The target is a STAS domain-containing protein from Acidobacteriota.

Target sequence: MILQFTKRQIEPGMTSLEIRGSIHCGPECARLERQVEELIGISETRVILDMAGVTHMDSAAIGSLVRCLVKLKKAGGGLRMACAQPMVDYCLKITKLDKMLPNYGSVGEAAMGFSAAGTAQA

Starting binder, a nanobody numbered sequentially along its chain: QVQLVESGGGLVQAGGSLRLSCAASGFISSKSATGWYRQAPGKEREFVAAISRRDGRTYYADSVKGRFTISRDNAKNTVYLQMNSLKPEDTAVYYCAVATPDSARGPRYEFYWGQGTQVTVSS

A model of the two together, with the target as the first chain:
């Protein structure tokens, strides 16, 4: 399945990035990281990954998520994740990254408390 | 379009309790979350609590954990904030907020805000 991205602004500075497909190392990871870099370039630094359509991720894809988080934090924002399927959620738990990237139950939940005034202190 | 009406605010003594209500009208997606924010005079608006429409998962700011409880009644499109052990620093205007797609198939998530209800906690 070809990896697809859809960007949706929720409010100024906060955008959801819907991802559909499988994320494997190499080109797919590079495309994901480029999407985040583009958002940083337009000052959209609070990013919510909508993971409902992500059916598979490997360890390189997990590394790409961490790199995106670091870049977004350096830009003054952050990264949140929503609707990850059980296999992706399990991968984050066994790598102990689930506290850095909690799996929110919906994009709306991930948006709550992700305000400019209180940037991701959870 | 979503319209939110808060109620239940008022004046209460420190250590007392209040229950806020947020009634919503209009389309509310099952992918939405409803929450409470508050703003004291001269301060920035801060997050208080949120609840998922779909599964009832709750989120709380550290400053209110153990004292406040958020709950919902999806049939009435209403969310409640039970505030116990109130302190003077809880004094603020409390706003209901909904983060939801603006229609069932709309790709855009929107924040909708109520008008606010005043909570005053006296010593």
């Amino acid at each position: 399945m070809i990896l697809q991205f859809t960007k949706r602004q929720i409010e100024p500075g906060m955008t959801s990035l819907e991802i559909r497909g499988s994320i494997h190392c190499g080109p797919e990871c590079a495309r994901l990281e480029r999407q985040v870099e583009e958002l940083i370039g337009i000052s959209e630094t609070r990013v919510i990954l909508d993971m409902a359509g992500v059916t598979h991720m490997d360890s390189a894809a997990i590394g790409s998520l961490v790199r995106c988080l670091v870049k977004l934090k350096k830009a003054g924002g952050g990264l949140r994740m929503a609707c990850a399927q059980p296999m992706v959620d399990y991968c984050l738990k066994i790598t102990k990254l689930d506290k850095m990237l909690p799996n929110y139950g919906s994009v709306g939940e991930a948006a709550m408390g992700f305000s400019a005034a209180g940037t991701a202190q959870a | 379009q979503v319209q939110l009406v808060e109620s239940g605010g008022g004046l209460v003594q420190a250590g007392g309790s209040l229950r806020l209500s947020c009634a919503a009208s209009g389309f509310i997606s099952s992918k939405s979350a409803t929450g409470w924010y508050r703003q004291a005079p001269g301060k920035e608006r801060e997050f208080v609590a949120a609840i998922s429409r779909r599964d009832g998962r709750t989120y709380y700011a550290d400053s209110v954990k153990g004292r406040f409880t958020i709950s919902r009644d999806n049939a009435k499109n209403t969310v409640y904030l039970q505030m116990n052990s109130l302190k003077p620093e809880d004094t603020a205007v409390y706003y209901c907020a909904v983060a939801t797609p603006d229609s069932a198939r709309g790709p855009r998530y929107e924040f909708y805000w109520g008008q606010g209800t005043q909570v005053t906690v006296s010593s």

All binding outcomes are inferred from predicted structures, and nothing here has been measured.

P107R, within CDR3 of the binder, is predicted to favor binding to the target. The proline lies against target R8 and hydrogen-bonds to it through the backbone. Arginine gives up that bond but keeps the packing, and reaches target E18 to form a salt bridge. The new charge pairing probably accounts for the gain, and this variant becomes the incumbent.

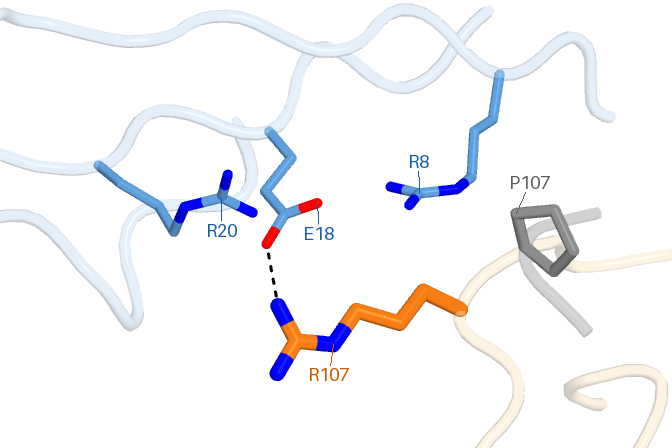
P107R beside target R8, E18 and R20, with the old side chain in gray, the new one in orange and target residues in blue. The close-ups each come from a single predicted structure, whose polar contacts are dashed; some don't hold up in repeat predictions, and the text doesn't count them.

With Y59F/Y109N, the binder's predicted affinity falls sharply. In the incumbent, Y59 of CDR2 rests on target Y104 and E109 and hydrogen-bonds to the latter, while Y109 of CDR3 covers target I10, V107 and G108. Phenylalanine lacks the hydroxyl, and asparagine lacks the broad aromatic face. The variant cannot be placed reliably on the target, and either loss could be responsible.

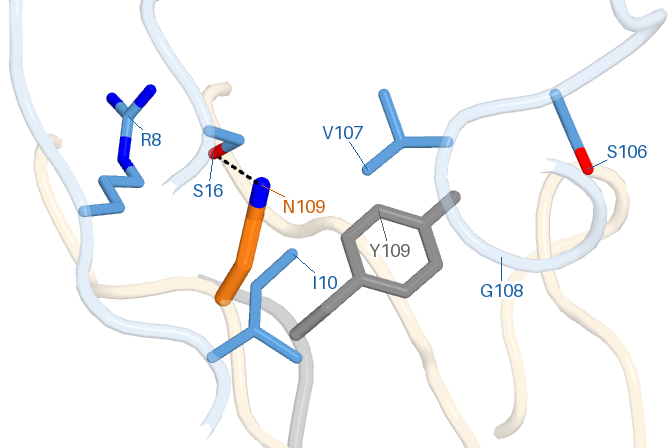
Y109N near target R8, I10, S16, S106, V107 and G108.

For A33Y, in CDR1, the computed effect on binding is strongly unfavorable. The alanine fits against target G108, E109 and M112, whereas the tyrosine variant has no dependable binding orientation. A methyl group this close to the target helix probably occupies a space too small for a ring.

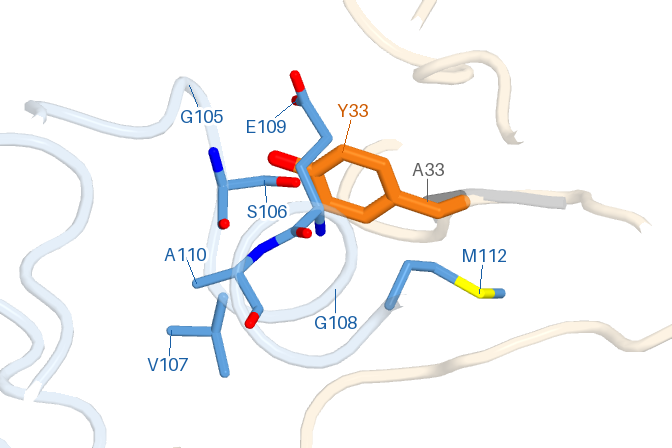
A33Y overlaid on the incumbent's pose, with target G108, E109, M112 and their neighbors.

S52G/R54P/Y109K is predicted to disfavor binding heavily. In CDR2, glycine loses the serine's hydrogen bond to target E109, and proline loses the arginine's faint contact with target G105. In CDR3, lysine finds no lasting partner where tyrosine covered target I10, V107 and G108. The binder shifts, pulling its A33 off target M112 and its F111 off target E11 and M14. Losing the aromatic packing is a plausible cause, though the edits cannot be separated.

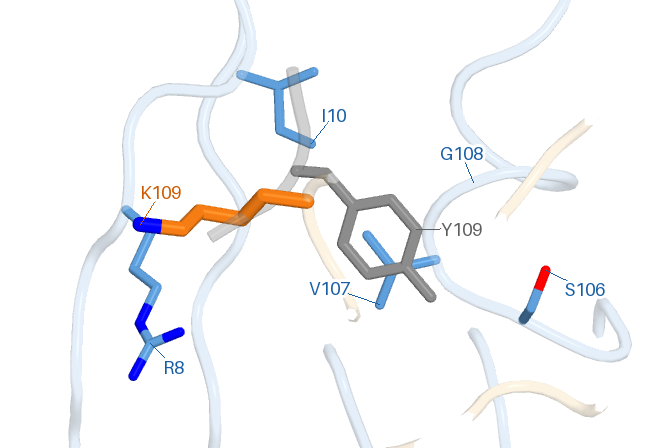
Y109K near target R8, I10, S106, V107 and G108.

When R54Y alone modifies CDR2, modelled affinity drops steeply. The arginine only grazes target G105, and the tyrosine makes no consistent contact. Yet the binder moves, separating its A33 from target G108, its Y109 from target I10 and its F111 from target M14. The local contacts do not explain so large an effect.

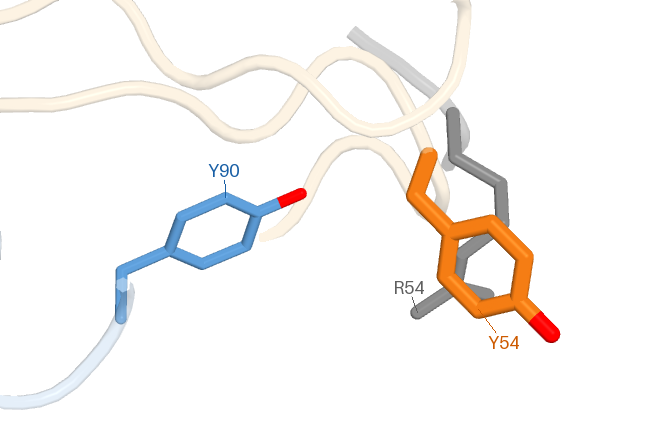
R54Y near target Y90, with the incumbent overlaid on the variant's pose.

The predicted effect of F111I, in CDR3, is favorable. Phenylalanine spreads across target I10, E11, M14, A111 and M112, while isoleucine touches only I10. A compact, branched hydrophobic group may sit more comfortably here, although the lost contacts do not themselves explain a gain. This variant becomes the incumbent.

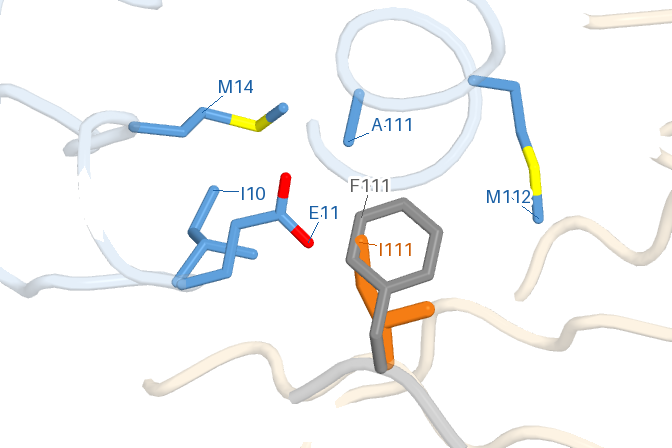
F111I among target I10, E11, M14, A111 and M112.

A50M, in CDR2, strongly disfavors binding in the prediction. The alanine packs against target M112, but the methionine lies on target P86, M87 and Y90, with the binder docked differently. The longer side chain probably cannot fit against M112, so its new contacts reflect displacement from the original site.

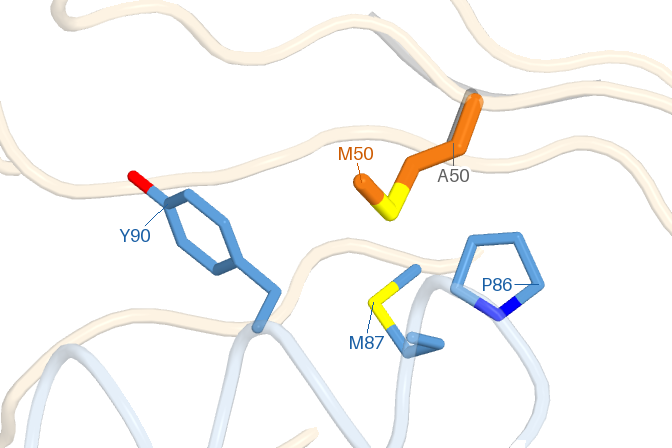
A50M near target P86, M87 and Y90, with the incumbent overlaid on the variant's pose.

Through R108T/E110K, in CDR3, the binder's expected affinity rises. The original arginine only brushes target R8 and Q9, and the glutamate only brushes target I10. Threonine now packs against R8, and lysine hydrogen-bonds to the backbone of Q9. Closer contact with this strand may help, as may removing a positive charge beside R8, but neither edit is tested alone. Both pass into the new incumbent.

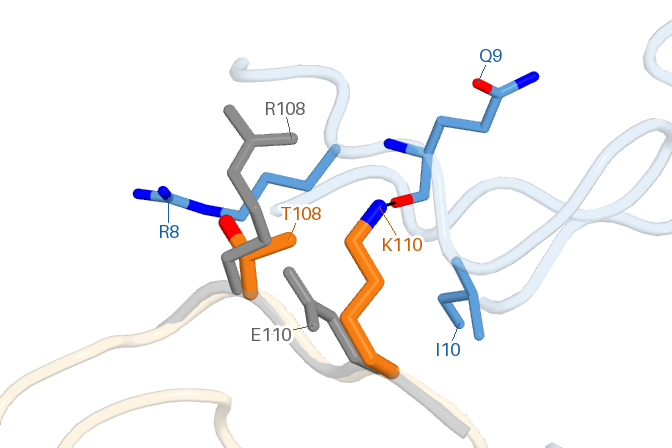
R108T/E110K alongside target R8, Q9 and I10.

S52A/P101S/G106S has a favorable computed effect on binding. Alanine at binder position 52 still packs on target E109, without the serine's hydrogen bond. The two CDR3 positions have no persistent target contact before or after, though they may alter the loop's shape. Elsewhere, binder A99 gains contact with target M112, and binder Y109 leaves target I10. Binder R107 loses its salt bridge to target E18 but also escapes the like charge of target R8. No single cause stands out, and all three edits are carried forward.

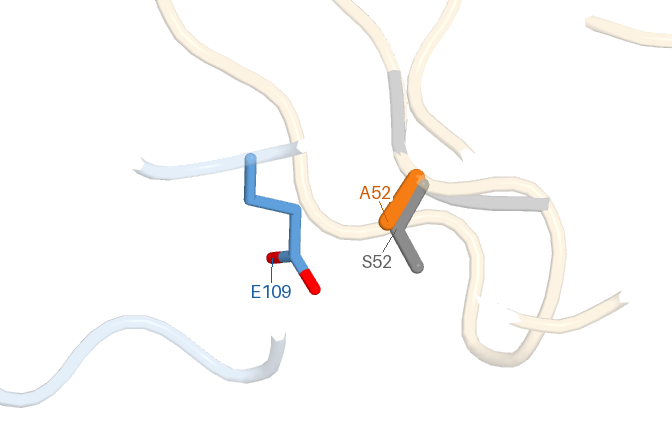
S52A beside target E109.

R57K, in CDR2, has an essentially neutral influence on predicted binding. In the incumbent, the arginine is only marginally in contact with target N103 and E109, and the lysine just reaches E109. Keeping the charge at such a peripheral position apparently changes little, and the incumbent stays.

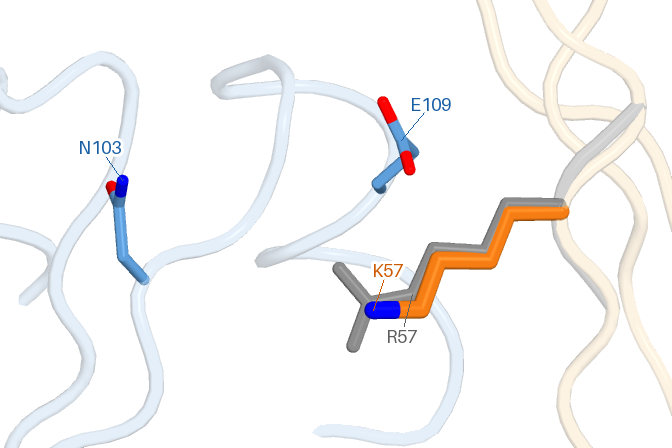
R57K near target N103 and E109.

Under T34M/A99S/I111Y, predicted affinity falls a long way. Position 34 of CDR1 skims target M112 with either side chain. In CDR3, serine keeps the alanine's packing on target G108 and M112, but brings a polar group to a largely nonpolar patch. Tyrosine extends beyond target I10 to E11, M14, A111 and M112, and hydrogen-bonds to the backbone of A111. Meanwhile, binder K110 loses its bond to target Q9. The result agrees with the earlier preference for isoleucine over a ring, although any of the edits could contribute.

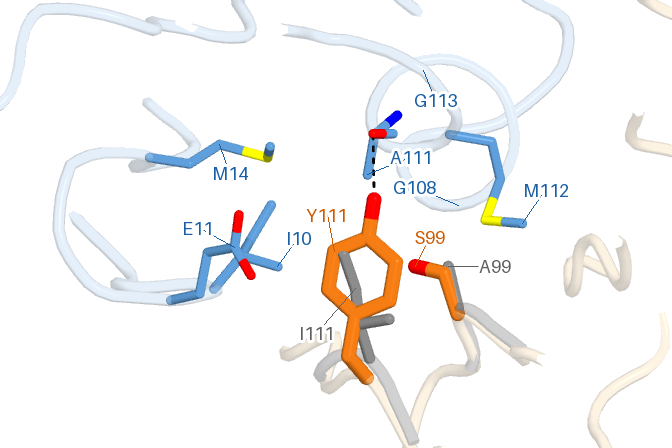
I111Y and A99S with target I10, E11, M14, G108, A111, M112 and G113.

For G35D/Y59P, the prediction is strongly unfavorable. G35 of CDR1 lies at the edge of target M112, where aspartate would add bulk and charge beside a hydrophobic group. Proline removes the packing of binder Y59 on target Y104 and E109, along with its hydrogen bond, and may distort the binder's strand. No reliable complex emerges, and the blame cannot be divided.

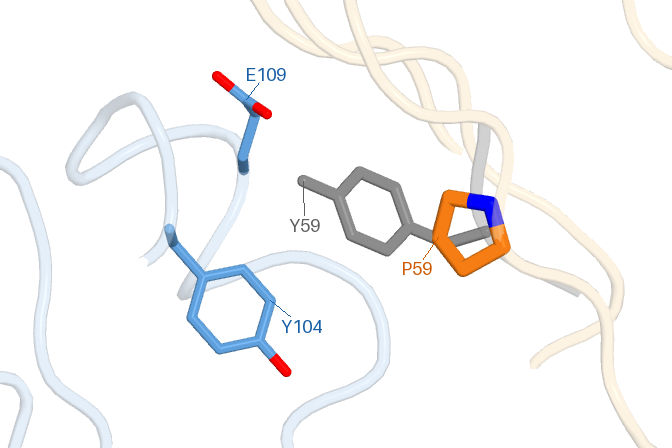
Y59P overlaid on the incumbent's pose, with target Y104 and E109.

G35L/T108V/K110R is expected to disfavor binding greatly. Leucine adds a large group near target M112. Valine lacks the hydroxyl of binder T108, which in the incumbent hydrogen-bonds to target R8. Arginine keeps the charge of binder K110 but changes the group that bonds to the backbone of target Q9. The variant's placement is uncertain, so none of these possible costs can be confirmed.

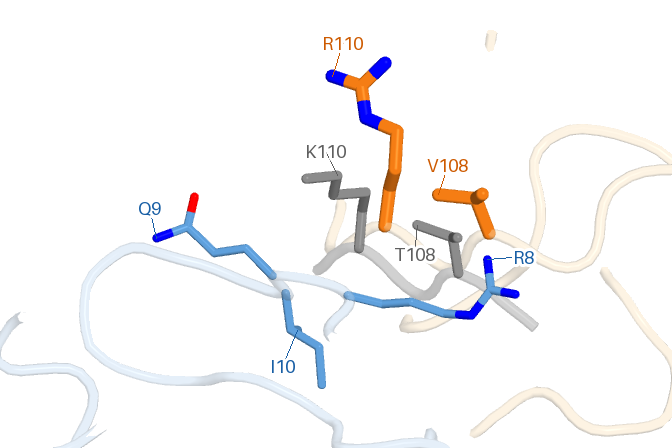
T108V/K110R overlaid on the incumbent's pose, with target R8, Q9 and I10.

With T34V/R107L/I111T, computed affinity declines markedly. Valine loses the threonine's light touch on target M112. Leucine packs on target R8 and bonds to it through the backbone, but cannot keep the salt bridge that binder R107 now makes with target D50. Threonine at 111 trades hydrophobic packing on target I10 for a backbone bond to it and a hydrogen bond to target E11. Binder R54 gains a salt bridge to target E109, while binder A99 leaves target M112 and binder K110 releases target Q9. The new polar contacts apparently fail to offset the combined losses.

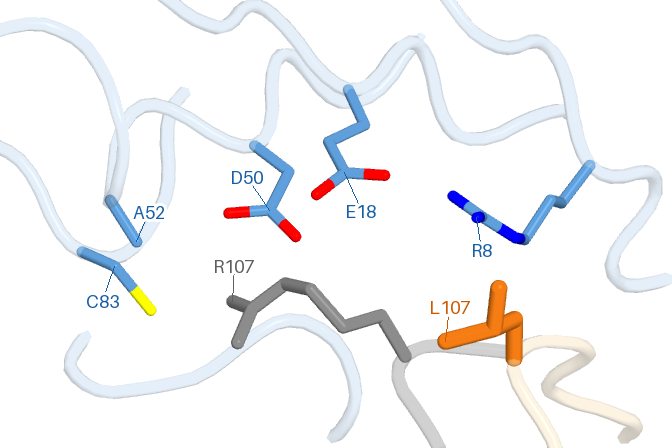
R107L near target R8, E18, D50, A52 and C83.

The modelled effect of G35Q is severely unfavorable. Glycine makes only slight contact with target M112, yet with glutamine the binder has no well-defined placement. This single edit suggests that the position lacks room for a sizable side chain, which would also fit the variants carrying aspartate and leucine there.

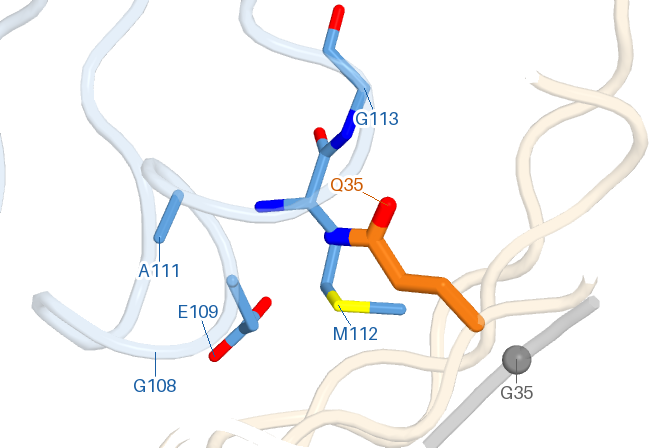
G35Q overlaid on the incumbent's pose, with target G108, E109, A111, M112 and G113.

The best design overall carries S52A/P101S/G106S/P107R/R108T/E110K/F111I. It is predicted to bind far better than the starting nanobody, with a confidently modelled interface.

Final sequence: QVQLVESGGGLVQAGGSLRLSCAASGFISSKSATGWYRQAPGKEREFVAAIARRDGRTYYADSVKGRFTISRDNAKNTVYLQMNSLKPEDTAVYYCAVATSDSARSRTYKIYWGQGTQVTVSS

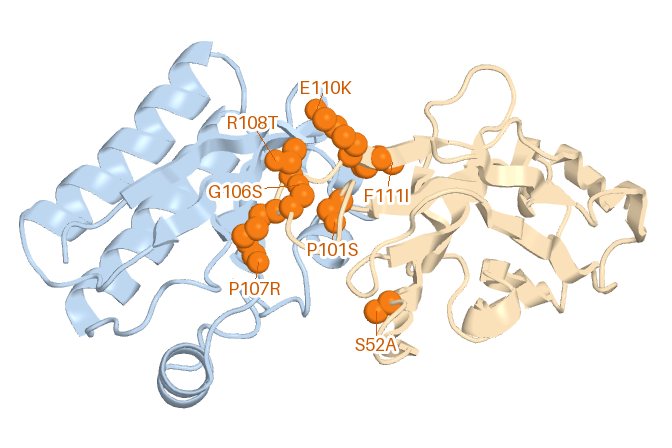
The whole final complex, with the target in pale blue, the binder in pale orange and side chains that differ from the start as orange spheres.

The predictions favor a binder that fits closely around target G108, E109 and M112. Small residues suit this surface: alanine at binder positions 33, 50, 52 and 99, and glycine at 35. Aromatic residues surround them, with framework Y37 and F47 on target M112 and G113, binder Y59 on target Y104 and E109, and binder Y109 on target V107 and G108. Those last two tyrosines appear worth keeping, though neither is edited alone.

Along the target strand from R8 to I10, the predictions favor a largely polar CDR3. Arginine at binder position 107 reaches a nearby target carboxylate, threonine at 108 and lysine at 110 supply hydrogen bonds, and isoleucine at 111 provides compact packing on target I10.

The edits to avoid, by these predictions, are added bulk at binder positions 33, 35 and 50, an aromatic ring at 111, and tyrosine in place of binder R54, costly despite that arginine's slight contact. On this target, a close fit appears to matter more than a larger contact surface.